# Changing a two-helix minibinder against a DUF4411 protein

The starting design was a 64-residue minibinder, two helices joined by a loop, with no well-defined position on its target, a DUF4411 domain-containing protein from Microbacteriaceae. All structures and binding effects described here were computed, not measured.

Target sequence: MYSVDTSVLITAWRDHYWPDVFPGFWDRFNDAVDAGVLQAIDPVKGELTKRDDAVAAWAKARPHFFVPLDTDIQAATTDVLSTHPGLITQGGKRSTVDPFVIGLGIARGFPVVTYEKASNSTVKPHIPNVCNDKGHPVMGMEQLARALGWQF

Starting binder: QKKDERLKEIKKKAVGDILLLKAMFEYLSDYSPDSDNPEKNFKNMVEQGEIMFEELIEELKKLQ

Each round changed the current lead, the best design so far, and was judged against it. Residues belong to the binder unless assigned to the target.

## Round 1: leucine 20 to aspartate

The aspartate mutant looked like a step backward in predicted binding. The change replaced a hydrophobic side chain in the first helix with a short, charged one. Neither version settled on the target, so contacts could not explain the difference, and Leu20 stayed.

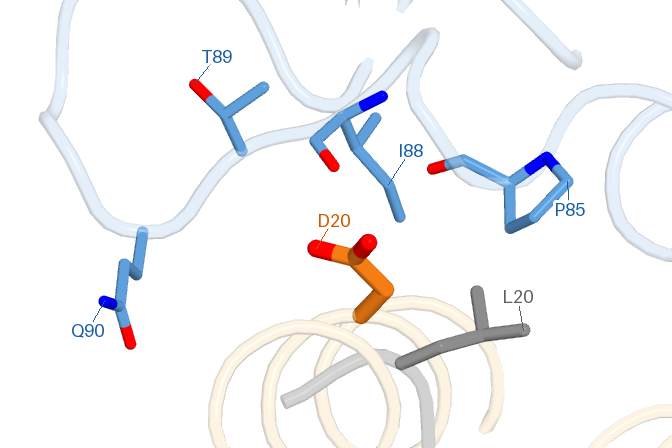
Leucine 20 to aspartate, superimposed near target Pro85, Ile88, Thr89 and Gln90, with the old side chain gray, the new one orange and target residues blue. These views use one predicted model apiece and draw its polar contacts as dashes; a bond that most other predictions lack is treated as absent in the text.

## Round 2: valine 15 to asparagine, tyrosine 27 to arginine

The call for this pair was that predicted binding stayed about flat. Both changes made the first helix more polar, but the binder still had no reliable placement. The starting design remained the current lead.

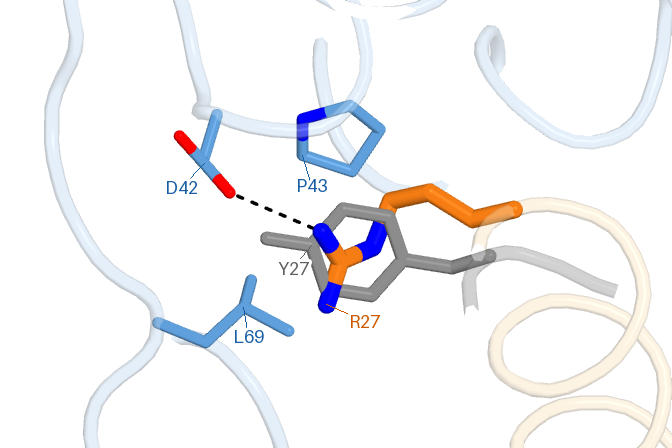
Tyrosine 27 to arginine, with target Asp42, Pro43 and Leu69.

## Round 3: leucine 28 to lysine, isoleucine 51 to lysine

In this variant, the modelled interaction was strengthened, and it became the current lead. The binder now had a defined position, although neither Lys28 in the first helix nor Lys51 in the second touched the target consistently. Removing hydrophobic side chains may have discouraged competing orientations, but the share of each change was unknown.

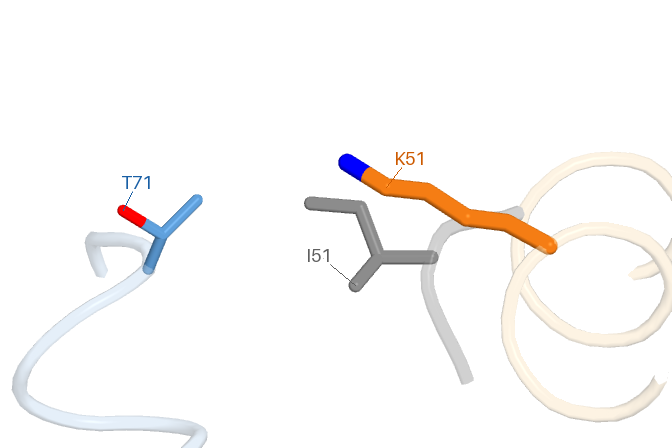
Isoleucine 51 to lysine, with target Thr71.

## Round 4: glutamate 58 to lysine

With Lys58 in place, the target was predicted to be engaged better, and the change was kept. This second-helix position made no lasting contact with either charge, and Leu19 actually lost its packing against target Thr89. The contacts did not explain the gain; a longer-range electrostatic effect was one possibility.

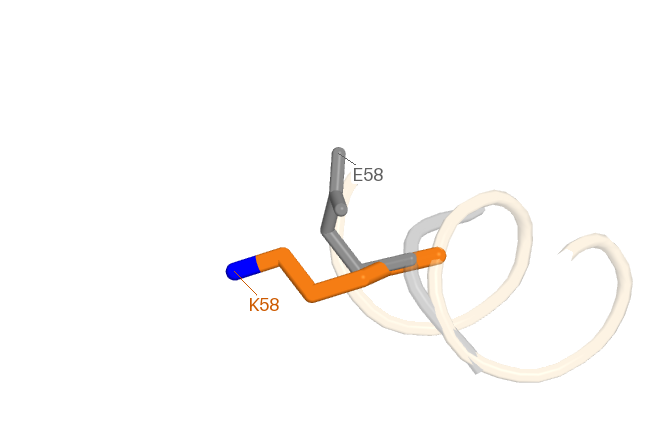
Glutamate 58 to lysine, with no target residue near enough to draw.

## Round 5: arginine 6 to lysine, serine 32 to lysine

Carrying these lysines, the binder was severely impaired in predicted binding, and both were discarded. Neither Arg6 in the first helix nor Ser32 in the loop had held a steady contact, yet the variant lost its defined position. No broken contact at either site accounted for this.

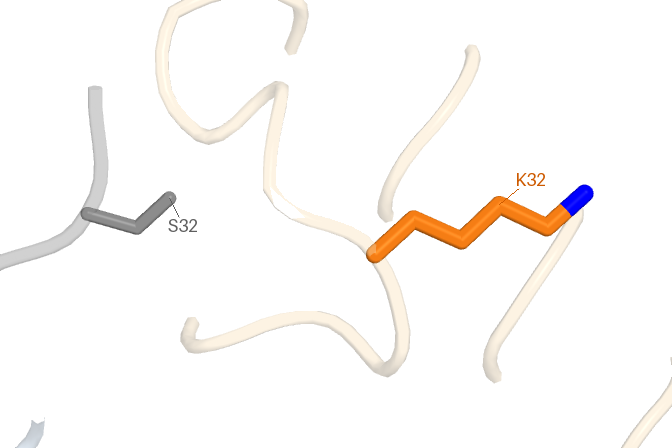
Serine 32 to lysine, superimposed, with no target residue within drawing range.

## Round 6: leucine 20 to phenylalanine, asparagine 41 to threonine

This mutant looked like a long step backward in the prediction and was dropped. Leu20 had packed against target Gln74, Thr77 and Phe100; the ring kept these and added target Thr78. Position 41, in the second helix, made no steady contact either way.

Elsewhere, Leu19 reached target Thr89 and Gln48 reached target Gln74. However, hydrogen bonds from the Lys12 backbone to target Ser82 and from Asp17 to target Thr78 disappeared, as did Lys22's packing on target Ile88. These losses may have outweighed the gains.

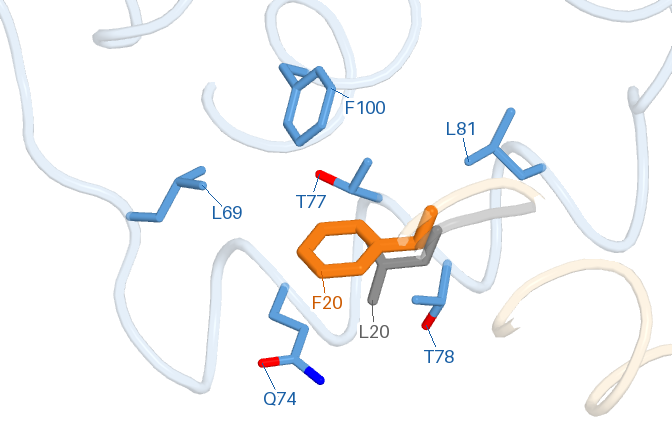
Leucine 20 to phenylalanine, with target Gln74, Thr77, Thr78 and Phe100.

## Round 7: lysine 13 to arginine, aspartate 17 to glutamine

Predicted binding went down for this pair, and neither change was kept. Both first-helix residues had met target Thr78, Lys13 by packing and Asp17 by a hydrogen bond. Arg13 only grazed target Thr78 and Ser82, while Gln17 packed without the bond. The binder shifted, gaining Leu19's contact with target Thr89 but losing those of Lys22 with target Ile88 and Tyr31 with target Gly46. The larger side chains perhaps fitted poorly around the threonine.

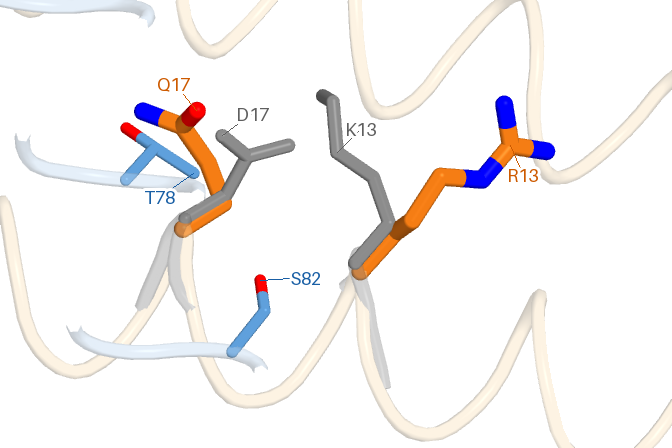
Lysine 13 to arginine and aspartate 17 to glutamine, with target Thr78 and Ser82.

## Round 8: leucine 20 to valine, lysine 22 to arginine

In this variant, the computed interaction was greatly weakened, so the current lead stood. The shorter Val20 retained target Thr77 and Phe100 but exchanged target Gln74 for Thr78. Arg22 merely brushed target Ile88, where the lysine's aliphatic stem had packed. Asp17 gained packing on target Thr78, while Tyr27 lost target Leu69. Looser hydrophobic packing was a plausible cause, attributable to either change.

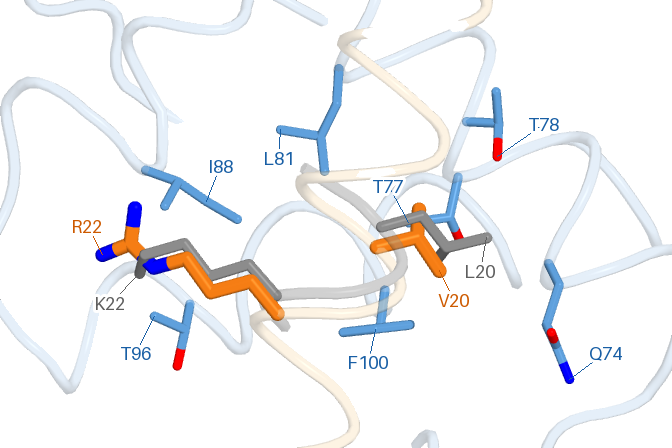
Leucine 20 to valine and lysine 22 to arginine, with target Gln74, Thr77, Ile88 and Phe100.

## Round 9: leucine 20 to phenylalanine

With Phe20 alone in place, the target was predicted to be engaged far worse, and leucine was retained. The ring met the same target residues, Gln74, Thr77 and Phe100. As in round 6, Leu19 gained target Thr89, while the Lys12 and Asp17 hydrogen bonds and the Lys22 packing vanished. The ring was therefore sufficient for those losses, possibly because its bulk disturbed the helix's seating in this background.

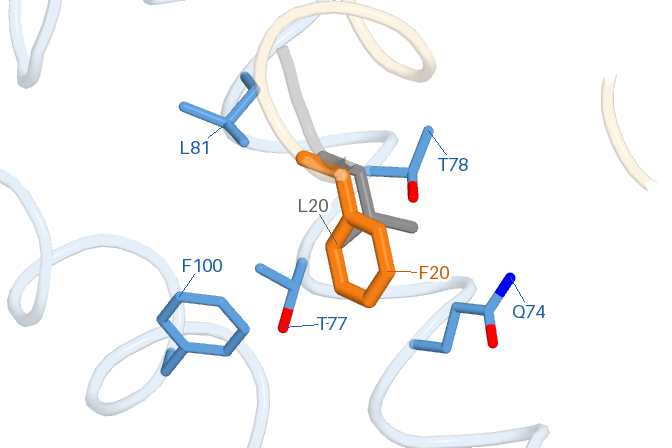
Leucine 20 to phenylalanine, with target Gln74, Thr77, Leu81 and Phe100.

## Round 10: alanine 23 to leucine

Carrying Leu23, the binder was impaired in predicted binding, and alanine stayed. Ala23, in the first helix, had rested on target Phe100, and leucine additionally reached target Leu81, Ile88 and Pro99. But Asp17 lost its hydrogen bond to target Thr78, and Lys22 left target Ile88. The larger side chain apparently gained contacts at its neighbours' expense.

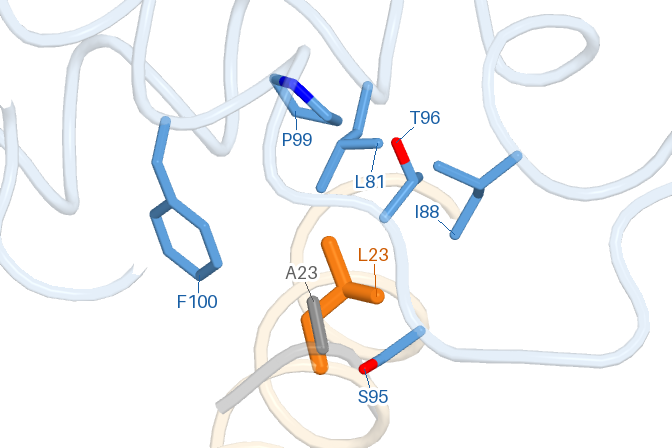
Alanine 23 to leucine, with target Leu81, Ile88, Pro99 and Phe100.

## Round 11: leucine 19 to glutamate, tyrosine 27 to phenylalanine

By prediction, this mutant was a major setback, and it was rejected. Leu19 had lain against target Leu81, Pro85 and Ile88, a nonpolar patch ill suited to a carboxylate. Tyr27 had packed on target Asp42, Pro43 and Leu69 and hydrogen-bonded to that aspartate, which phenylalanine's side chain cannot do. Either change could have caused the variant's loss of a defined position.

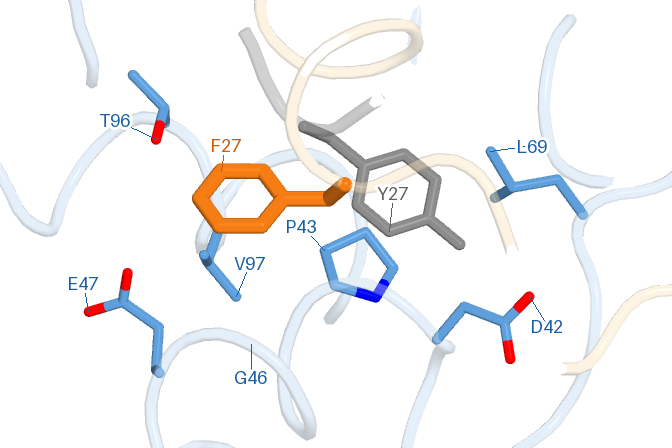
Tyrosine 27 to phenylalanine, with target Asp42, Pro43 and Leu69.

## Round 12: lysine 13 to leucine, aspartate 30 to asparagine

The computed verdict was that binding fell sharply, and the pair was set aside. Lys13 had packed against target Thr78, and Asp30, late in the first helix, had formed a salt bridge with target Lys93. With both charges removed, the binder could no longer be placed reliably.

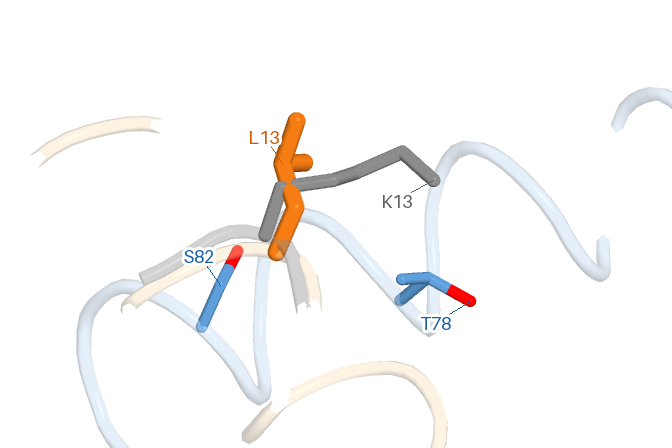
Lysine 13 to leucine, with target Thr78 and Ser82.

## Round 13: aspartate 17 to glutamate, glutamate 26 to proline

In this variant, the predicted interaction was much weakened, leaving the current lead unchanged. The longer Glu17 only skimmed target Thr78, without aspartate's hydrogen bond. Pro26 gave up the glutamate's faint contacts with target Lys93 and Thr96, and Tyr31 lost target Gly46. Proline lacks the amide hydrogen a helix needs, so it may also have distorted the first helix.

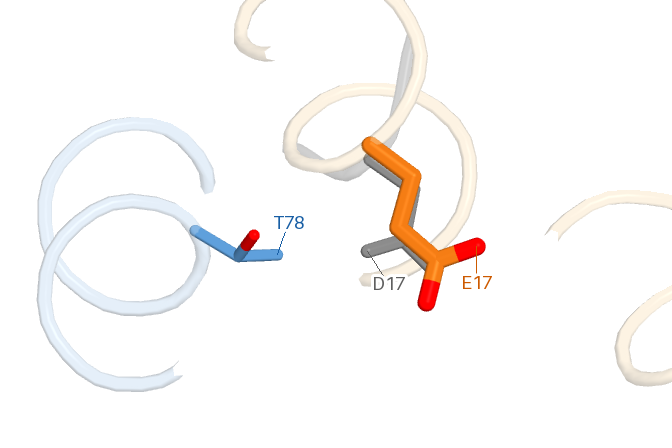
Aspartate 17 to glutamate, with target Thr78.

## Round 14: lysine 13 to alanine

With Ala13 in place, modelled engagement was far worse, and lysine stayed. Removing the long side chain that had lain against target Thr78 was enough to leave the binder without a settled position. Since the leucine and arginine variants had also declined, lysine's combination of shape and charge may have mattered.

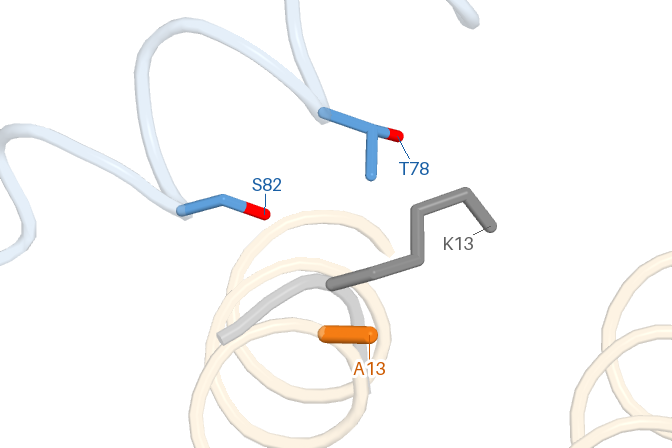
Lysine 13 to alanine, with target Thr78 and Ser82.

## Round 15: aspartate 17 to asparagine, leucine 20 to phenylalanine

Carrying both changes, the binder was improved in predicted binding and became the current lead. Asn17 only lightly touched target Thr78, giving up the hydrogen bond, while Phe20 kept target Gln74, Thr77 and Phe100. The binder shifted: Lys22 left target Ile88 and Met24 left target Gln74 and Phe100, but Met45 in the second helix gained packing on target Leu69, Asp70 and Thr71.

Phe20 alone had fared badly, so its effect depended on position 17. With the hydrogen bond gone, a neutral amide may have been easier to accommodate than a charge. Asn17 was never tested alone.

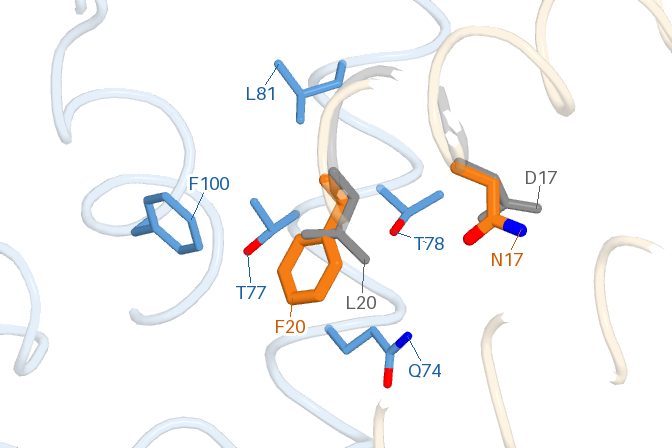
Leucine 20 to phenylalanine and aspartate 17 to asparagine, with target Gln74, Thr77, Thr78 and Phe100.

## Round 16: lysine 12 to arginine, methionine 52 to arginine

This mutant looked like a large step backward in predicted binding and was not kept. Lys12 had hydrogen-bonded to target Ser82 through its backbone; Arg12 both bonded to and packed against that serine. In the second helix, Met52 had rested on target Ala75, whereas Arg52 met target Thr78. The binder moved, and although Asn44 gained a hydrogen bond to target Gln74, Met45 lost its backbone bond to that residue and its packing on target Asp70 and Thr71. Unseating Met45 probably contributed to the decline.

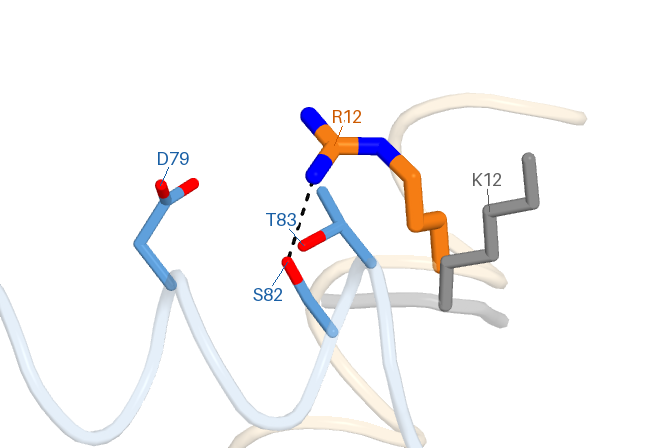
Lysine 12 to arginine, with target Asp79, Ser82 and Thr83.

## Round 17: lysine 12 to asparagine, lysine 13 to threonine

The prediction here was that binding dropped steeply, and both lysines stayed. Lys12 had supplied its backbone bond to target Ser82, which Lys13 now only brushed. With the shorter, neutral residues, the binder had no dependable position. Such modest contacts hardly explained this; lost charge or lower helix propensity may have contributed.

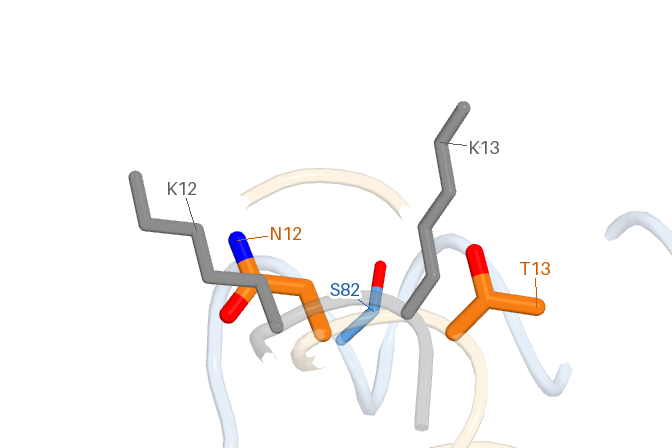
Lysine 12 to asparagine and lysine 13 to threonine, with target Ser82.

## Round 18: phenylalanine 20 to leucine, methionine 45 to phenylalanine

In this variant, the modelled interaction was greatly weakened, and the current lead held. Leu20 met the same target residues as the ring. Phe45, however, kept none of methionine's contacts with target Leu69, Asp70, Thr71 and Gln74. As the binder shifted, Met24 regained target Gln74 and Phe100, but Gln48 lost its packing on target Thr71 and Gln74 and its bond to the threonine's backbone. A rigid ring may have fitted less well than flexible methionine, though the reversion at position 20 could also have mattered.

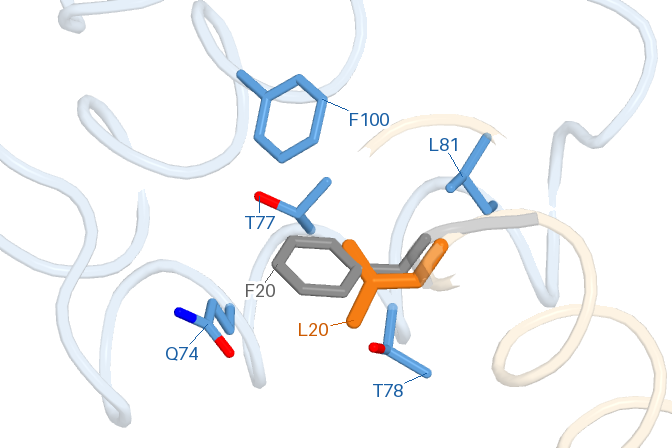
Phenylalanine 20 to leucine, with target Gln74, Thr77 and Phe100.

## Round 19: aspartate 30 to asparagine, asparagine 37 to tyrosine

With this pair in place, the target was predicted to be engaged better, and both changes were kept. Asp30 no longer held its earlier salt bridge, and Asn30 made no steady contact either. In the loop, Asn37 had lacked a lasting partner, but Tyr37 packed on target Asp42, Pro68 and Leu69 and hydrogen-bonded to the leucine's backbone. Lys12 lost its backbone bond to target Ser82. The tyrosine was the likelier source of the gain, although it was not tested separately.

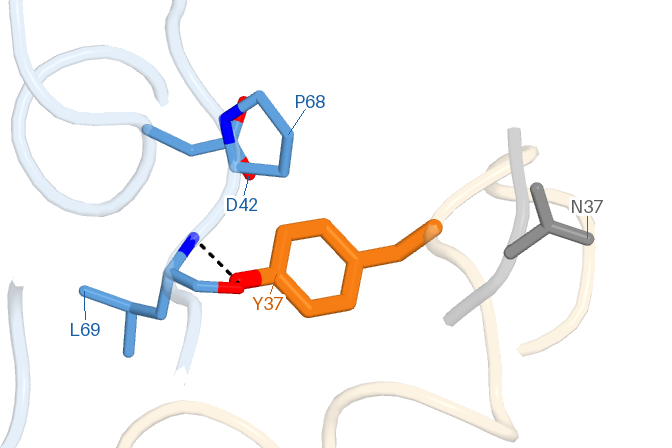
Asparagine 37 to tyrosine, superimposed, with target Asp42, Pro68 and Leu69.

## The resulting design

The round 19 design was the best overall, with a confidently modelled interface and far better predicted binding than the start. It carried Asn17, Phe20, Lys28, Asn30, Tyr37, Lys51 and Lys58.

Final binder: QKKDERLKEIKKKAVGNILFLKAMFEYKSNYSPDSDYPEKNFKNMVEQGEKMFEELIKELKKLQ

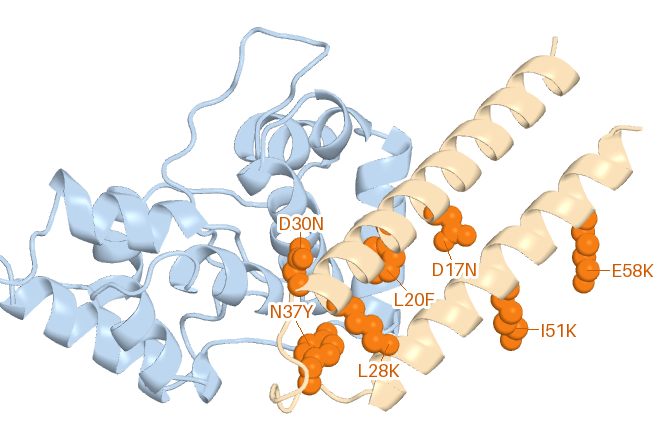
The final complex, with the target pale blue, the binder pale orange and side chains that differ from the start as orange spheres.

## What this target wants from a binder

The predictions favored a hydrophobic face on the first helix: Leu19 against target Leu81, Pro85, Ile88 and Thr89; Phe20, accompanied by Asn17, against target Gln74, Thr77, Thr78 and Phe100; and a small Ala23 on target Phe100. Lys12 rested on target Ser82, and every variant replacing it or Lys13 fared worse.

Around target Asp42 and Leu69, the favored designs used Tyr27 and Tyr37, whose side chains can both pack and hydrogen-bond. In the second helix, Asn41 bonded to the backbone of target Leu69, flexible Met45 lay along target Leu69 to Thr71 and Gln74, Gln48 bonded to target Thr71 and Gln74, and Met52 covered target Ala75. Away from the contacts, lysines were favored at positions 28, 51 and 58, but not at 6 and 32 together.

The predictions argued against extra bulk at position 23, and against Phe20 while Asp17 remained. Less directly, because they came in pairs of changes, they disfavored longer side chains at 17, charge at 19 or 52, proline at 26 and a ring at 45. New contacts were often a poor trade when they came with the loss of existing ones.